# Editing a nanobody against trigger factor

The target was the FKBP-type PPIase domain of trigger factor from *Psychromonas ingrahamii*.

Target sequence: DDQVTLDFEGSIDGEVFEGGKAEGFDIVLGSGKMIPGFEAGIVGHAAGSEFTIDVNFPEDYHAEQLKGKAVQFAIKLTKVEEQILP

Starting nanobody: QVQLVESGGALVQPGGSLRLSCAASGFRDSFSDWRWYRQAPGKEREWVAGIEALDGRTSYEDSVKGRFTISRDDARNTVYLQMNSLKPEDTAVYYCAKHNLLRFDDEPDYWGQGTQVTVSS

The two are predicted to dock like this:
Amino acid sequence: DDQVTLDFEGSIDGEVFEGGKAEGFDIVLGSGKMIPGFEAGIVGHAAGSEFTIDVNFPEDYHAEQLKGKAVQFAIKLTKVEEQILP
Amino acid sequence: QVQLVESGGALVQPGGSLRLSCAASGFRDSFSDWRWYRQAPGKEREWVAGIEALDGRTSYEDSVKGRFTISRDDARNTVYLQMNSLKPEDTAVYYCAKHNLLRFDDEPDYWGQGTQVTVSS
């Protein structure tokens, strides 16, 4: 349930595609809002680490260009903030 | 802190034109669609126009097609909505939104505060 800040760059079949990059992207791990595998692939990594995860988009995904695609994300995990619940 | 800030809303006469702008700050994210929505008084918010993150294709709700044009300026992290031939039915608060393609659903991650467009003689 940590909030993480990360940079990512996506590629398909080893080719980086235009529009597949983000810097300073915030997510809450365990939120359930992201496609399957993305959150799970980040769990266990420390701030400052760089790694690659493989994510398979659903066949019925709403973005036509991503339906059923295997996308590799090169991730730089820049910040990990533990959430303190009241 | 990510913010979307719309501007350009005004009171205009039927047949008039307006250009709305929406600037994003606090991050750079090219893996998100830009979208415009609008909400008329007493109605549900409805999608108006969008630009696809991956290929830049534009799309429009049928009632605005041919009159509205969405465009973006990646260097300024800004999206625009050019509205021509405005009708009273276009009266609404207009919201910009971003939808990140890592979401499993089709809902926006970020919304602007809205800008009022009023079309009245």

All structures and binding effects described here came from computation rather than experiment.

## Phe104Val

The CDR3 edit Phe104Val was predicted to leave binding essentially unchanged. Valine gave up contact with target Gly32 but still lay against Lys33, Met34 and Ile35 and kept the backbone hydrogen bond to Lys33, suggesting that the ring was dispensable. The starting design remained the baseline.

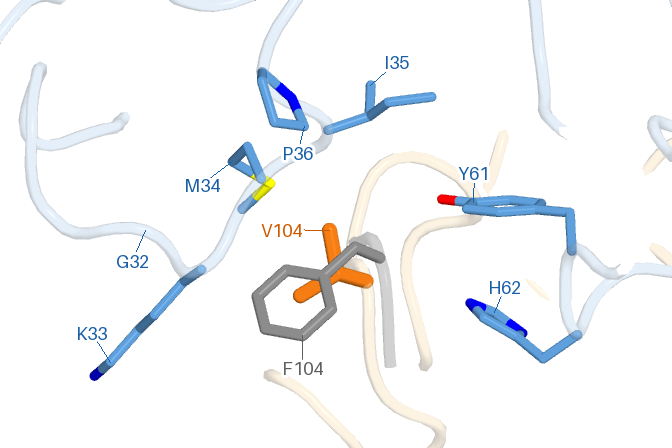
Phe104Val beside target Lys33, Met34 and Ile35, with the old side chain gray, the new one orange and target residues blue. Only one of the repeated predictions is pictured each time, with dashes for its possible hydrogen bonds; some don't hold up in repeat predictions, and the text doesn't count them.

## Phe27Asp and Asp105Met

Pairing Phe27Asp in CDR1 with Asp105Met in CDR3 made little predicted difference, and neither was kept. Phe27 had only grazed target Glu23 and Gly24. Position 105 lost its backbone hydrogen bond to target His62, but binder Arg103 gained one, perhaps compensating.

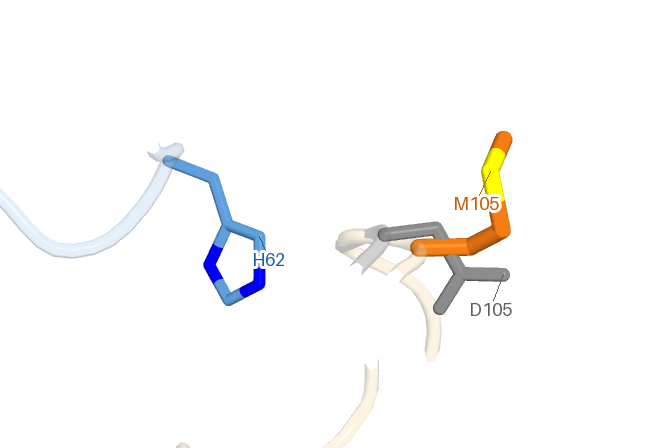
Asp105Met beside target His62.

## Asp55Gly and Phe104Val

Asp55Gly in CDR2, combined with Phe104Val, was predicted to improve binding, and this candidate became the baseline. Asp55's hydrogen bond to target Gln65 disappeared, while binder Leu54 gained a backbone hydrogen bond to Gln65 and contact with target Gly19. Since Phe104Val alone had been neutral, glycine probably made the difference, possibly by letting CDR2 settle closer.

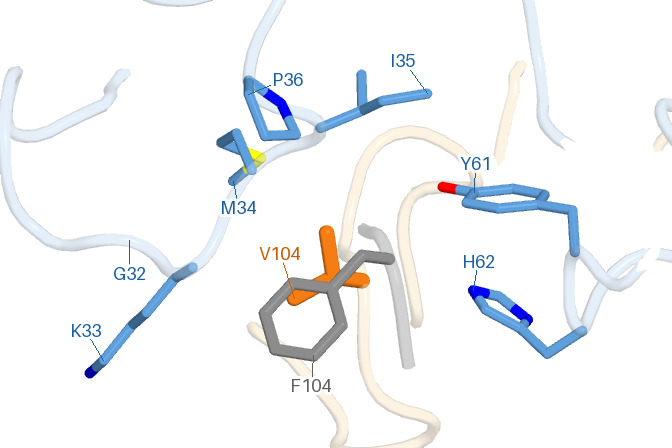
Phe104Val with target Gly32 through Pro36.

## Gly26Thr and Phe31Leu

The CDR1 edits Gly26Thr and Phe31Leu brought a large predicted loss. Phe31 had nestled among target Phe8, Phe17, Leu66 and Phe73, and the smaller leucine no longer reached Phe17 or Leu66. Because Gly26 had been peripheral, poorer filling of this hydrophobic pocket seemed the likelier cause, although threonine could also have strained the loop.

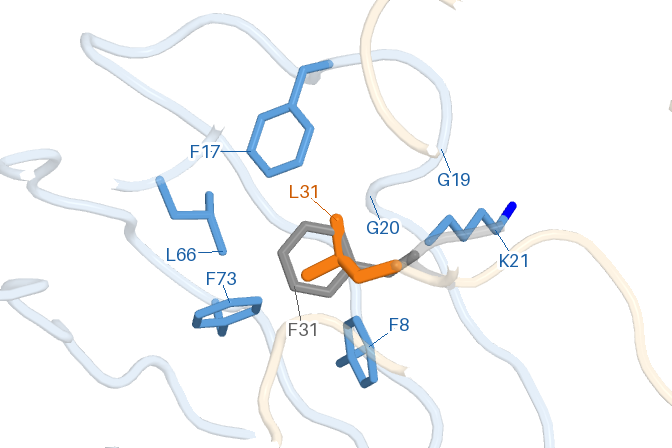
Phe31Leu among target Phe8, Phe17, Leu66 and Phe73.

## Arg103Leu

In CDR3, Arg103Leu was expected to hurt binding. Leucine removed a positive charge near target Lys33 and preserved the backbone hydrogen bonds to Tyr61 and His62, which looked favorable. Binder Leu102 lost contact with target Phe57, but the contacts offered no firm explanation.

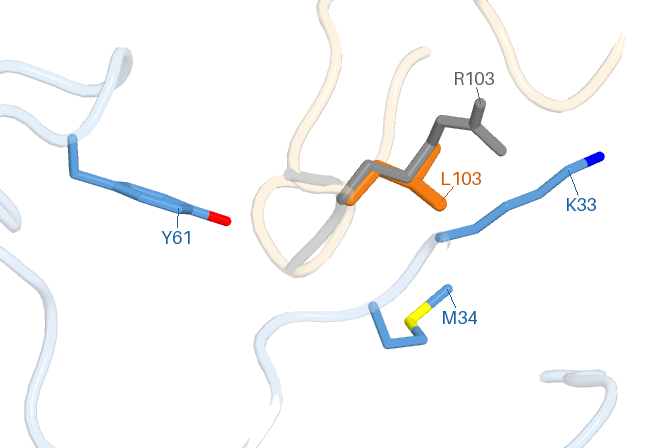
Arg103Leu near target Lys33, Met34 and Tyr61.

## Arg103Gln

The Arg103Gln candidate was predicted to bind more weakly than the baseline. Glutamine retained the backbone bonds and the contact with target Met34, leaving the loss unexplained. Relieving the apparent repulsion had helped with neither a polar nor an aliphatic replacement, so arginine stayed.

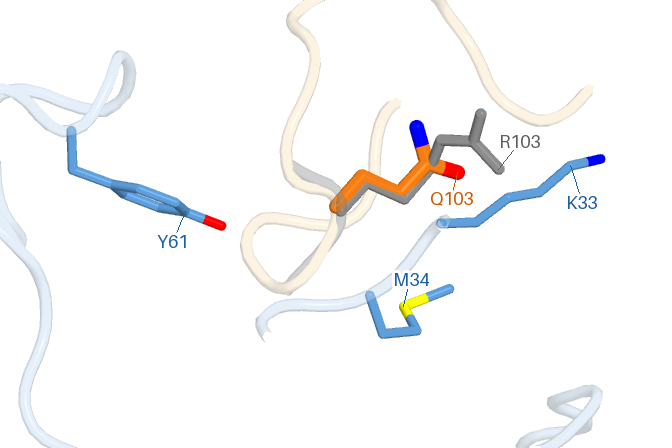
Arg103Gln near target Lys33, Met34 and Tyr61.

## Tyr110Arg

Tyr110Arg, at the end of CDR3, was predicted to stabilize the complex and was carried forward. Tyrosine had merely brushed target Asp26, whereas arginine formed a salt bridge with it. Matching this acidic side chain with a positive charge plausibly supplied the gain.

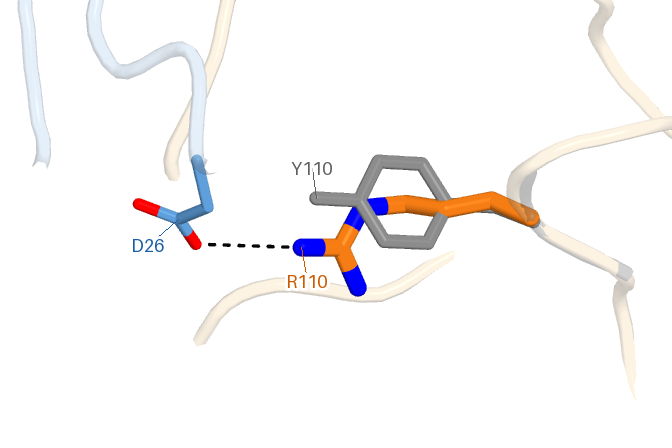
Tyr110Arg beside target Asp26.

## Lys98Glu and Leu102Asn

Together, Lys98Glu and Leu102Asn in CDR3 were predicted to impair binding severely. The complex could not be modelled reliably, so the new contacts were unknown. Leu102 had rested against target Phe8, Phe38 and Phe73, a poor setting for a polar amide. Lys98 had scarcely met the target, although reversing its charge may also have mattered.

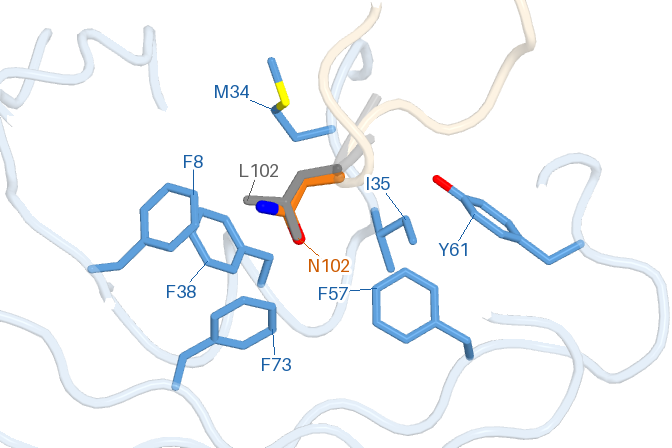
Leu102Asn with target Phe8, Phe38 and Phe73.

## Asp29Asn and Ser30Ile

A large predicted loss followed Asp29Asn and Ser30Ile in CDR1, and no dependable bound arrangement emerged. In the baseline, Asp29 touched target Ala22, while Ser30 hydrogen-bonded to the backbone of target Lys21. A β-branched isoleucine may have crowded this close approach, but the edits were not separated.

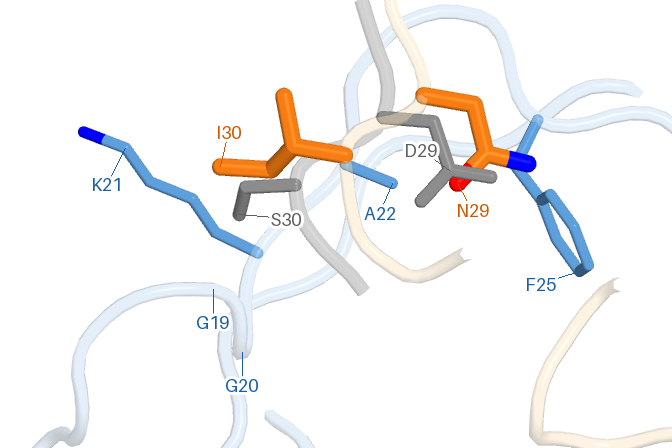
Ser30Ile and Asp29Asn with target Gly19 through Ala22.

## Phe27Trp and Ser30Pro

Phe27Trp with Ser30Pro was predicted to destabilize the complex greatly. Tryptophan lost Phe27's contact with target Gly24. Proline, which has neither an amide hydrogen nor a hydroxyl, lost the hydrogen bonds to target Lys21, and binder Phe31's backbone bond to target Gly19 also vanished. Disrupted backbone pairing was a likely contributor.

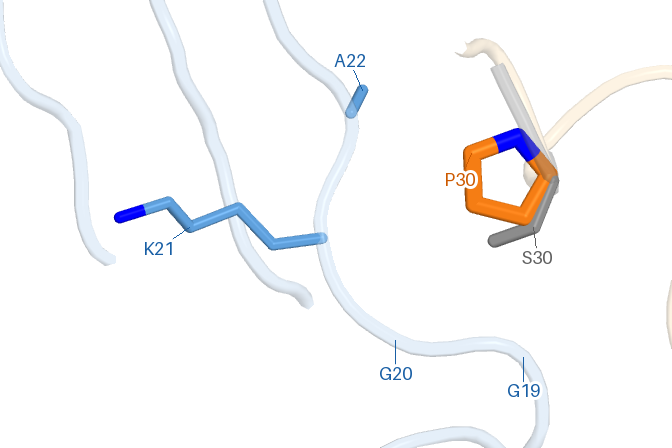
Ser30Pro alongside target Gly19 through Ala22.

## Phe31Glu

With Phe31Glu, the nanobody was predicted to bind far more weakly. Glutamate abandoned the hydrophobic pocket, touching only target Gly19 and Lys21, and binder Ser30 lost its hydrogen bonds to Lys21. The cost of burying a carboxylate probably left the pocket empty and unsettled the adjoining backbone.

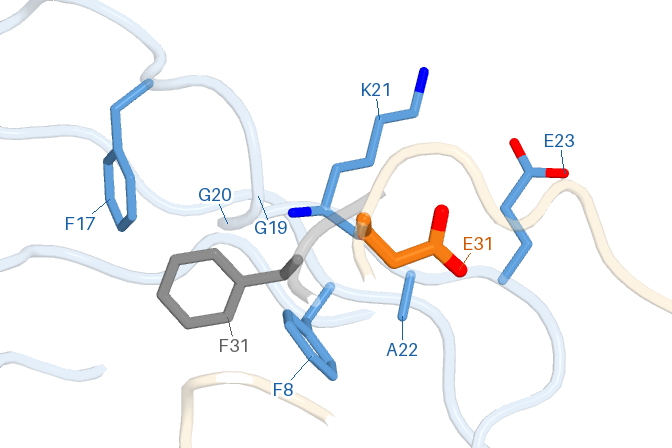
Phe31Glu with target Phe8, Phe17, Gly19 and Lys21.

## Leu102Phe

Leu102Phe was predicted to impair binding. The ring kept leucine's hydrophobic partners and added packing against target Ile35 and Phe57. However, its backbone hydrogen bond to target Tyr61 was lost, as was binder Arg103's to target His62. The extra bulk apparently shifted the loop at a cost that broader packing could not repay.

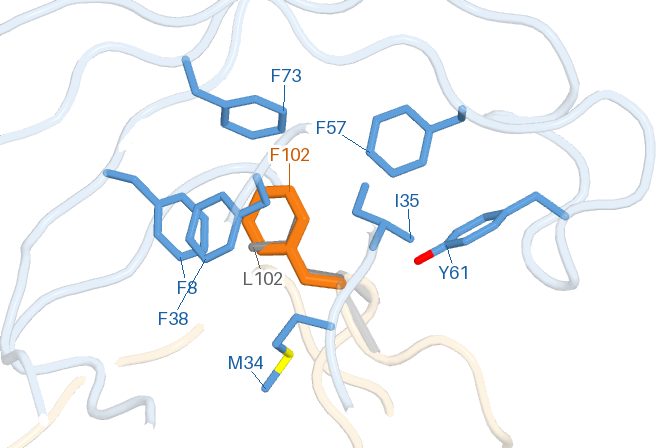
Leu102Phe among target Phe8, Ile35, Phe38, Phe57 and Phe73.

## Asn100Met

The CDR3 edit Asn100Met produced a large predicted loss. Both side chains lay against target Phe25, but with methionine the backbone bonds from binder Leu102 to target Tyr61 and from binder Arg103 to target His62 disappeared. New contacts elsewhere did not compensate, suggesting that asparagine supported the loop's shape.

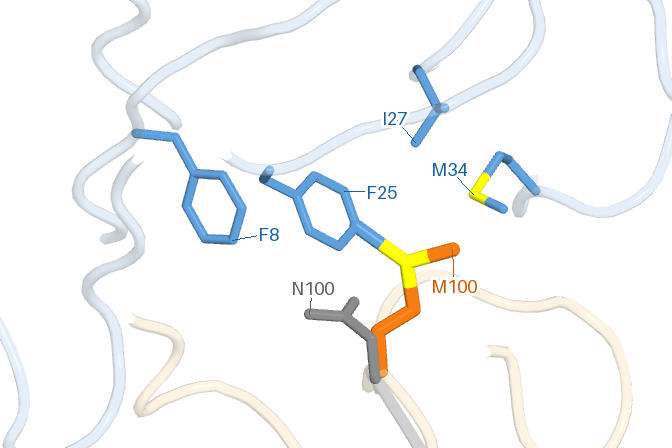
Asn100Met near target Phe8 and Phe25.

## Asp29Trp and Phe31Trp

Introducing Asp29Trp and Phe31Trp was expected to hurt binding badly. Trp29 only skimmed the target. Trp31 occupied the pocket but traded the backbone bond to target Gly19 for a hydrogen bond to Gly20, while binder Ser30 lost its backbone pairing with target Lys21. Either bulky ring could have displaced CDR1.

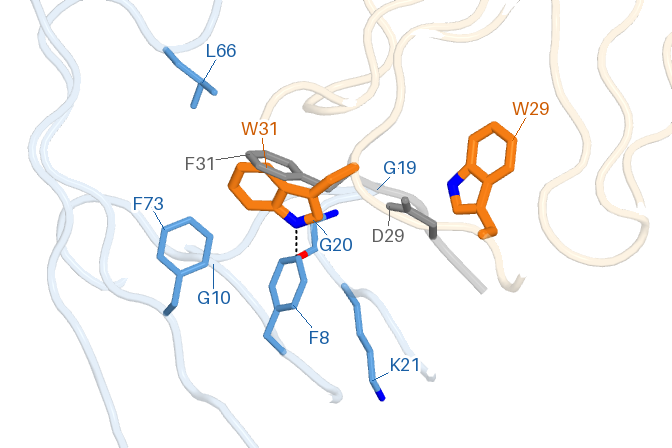
Phe31Trp and Asp29Trp with target Phe8, Gly20, Lys21 and Phe73.

## Arg28Trp and Asn100Met

The candidate combining Arg28Trp in CDR1 with Asn100Met was predicted to bind more weakly. Trp28 spread over target Lys21, Ala22 and Glu23, and Met100 reached target Phe8, but binder Arg110 lost its salt bridge. The penalty was smaller than for Asn100Met alone, so tryptophan may have partly offset it. Neither edit was kept.

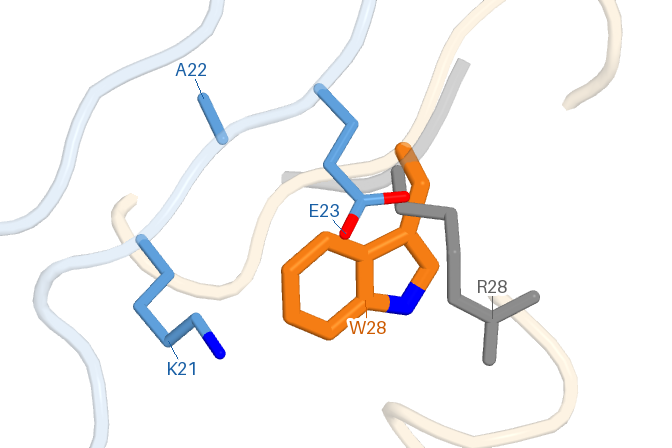
Arg28Trp beside target Lys21, Ala22 and Glu23.

## Ser30Gln and Arg103Tyr

Ser30Gln and Arg103Tyr yielded a predicted gain, and both entered the baseline. Gln30 lost serine's side-chain hydrogen bond but kept the backbone pairing with target Lys21 and packed against that residue. Tyr103 preserved the bonds to target Tyr61 and His62, removed the charge near Lys33 and reached Phe25, a suitable aromatic partner. Either edit could have driven the gain, which came despite the loss of binder Arg110's salt bridge.

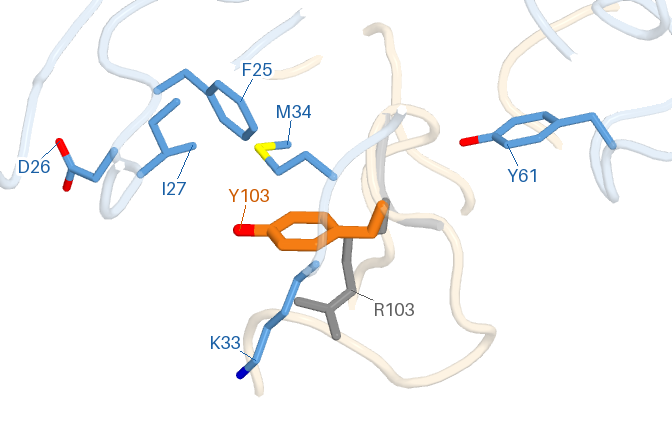
Arg103Tyr with target Phe25, Lys33, Met34 and Tyr61.

## Arg28Leu and Arg110Lys

Arg28Leu with Arg110Lys was predicted to destabilize the complex. Leu28 kept the backbone bond to target Glu23, while Lys110 lacked even arginine's marginal contact with target Asp26. Binder Asp29 and Tyr103 also parted from target Ala22 and Phe25, respectively, hinting at shifts in both loops that could not be assigned to either edit.

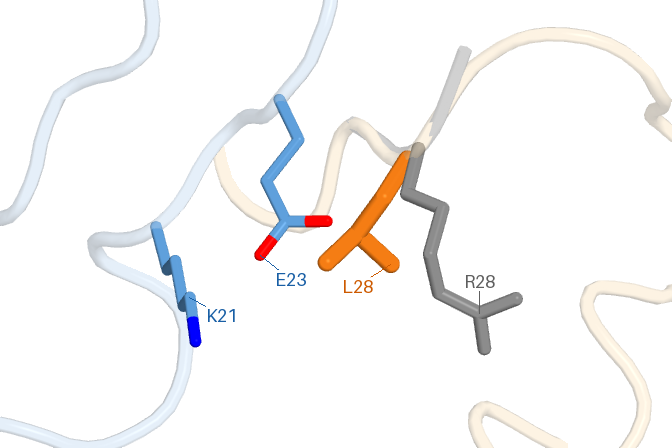
Arg28Leu near target Lys21 and Glu23.

## The resulting design and the target's preferences

The best design carried Ser30Gln, Asp55Gly, Arg103Tyr, Phe104Val and Tyr110Arg. It was predicted to bind far more tightly than the starting nanobody, and its interface was modelled with confidence.

Final sequence: QVQLVESGGALVQPGGSLRLSCAASGFRDQFSDWRWYRQAPGKEREWVAGIEALGGRTSYEDSVKGRFTISRDDARNTVYLQMNSLKPEDTAVYYCAKHNLLYVDDEPDRWGQGTQVTVSS

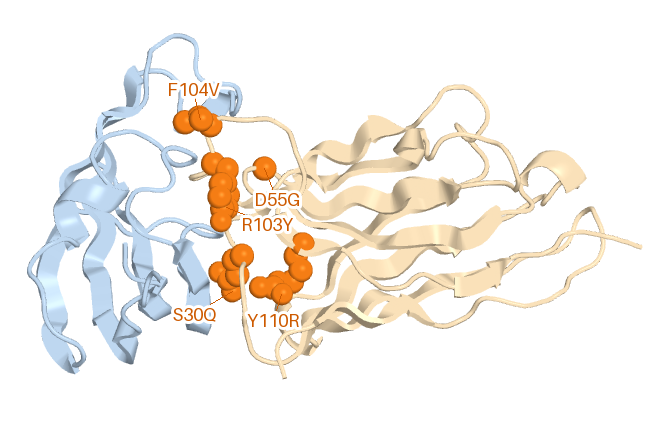
The final complex, with the target pale blue, the binder pale orange and side chains that differ from the start as orange spheres.

The predictions favored hydrophobic anchors of closely matched size against the target's aromatic surface: phenylalanine at binder position 31 and leucine at 102. Backbone hydrogen bonds surrounded them, joining CDR1 to target Gly19, Lys21 and Glu23, and CDR3 to target Lys33, Ile35, Tyr61 and His62.

Elsewhere in the binder, they favored asparagine at 100, glycine at 55 beside the packing residue Leu54, and glutamine at 30 together with tyrosine at 103. Valine sufficed at 104. Arginine was preferred at 110, although its salt bridge did not persist.

They argued against polar or resized anchors, methionine at 100 and merely neutralizing position 103, and, from paired edits only, against proline or isoleucine at 30. Added packing was expected to help mainly where the backbone hydrogen bonds survived.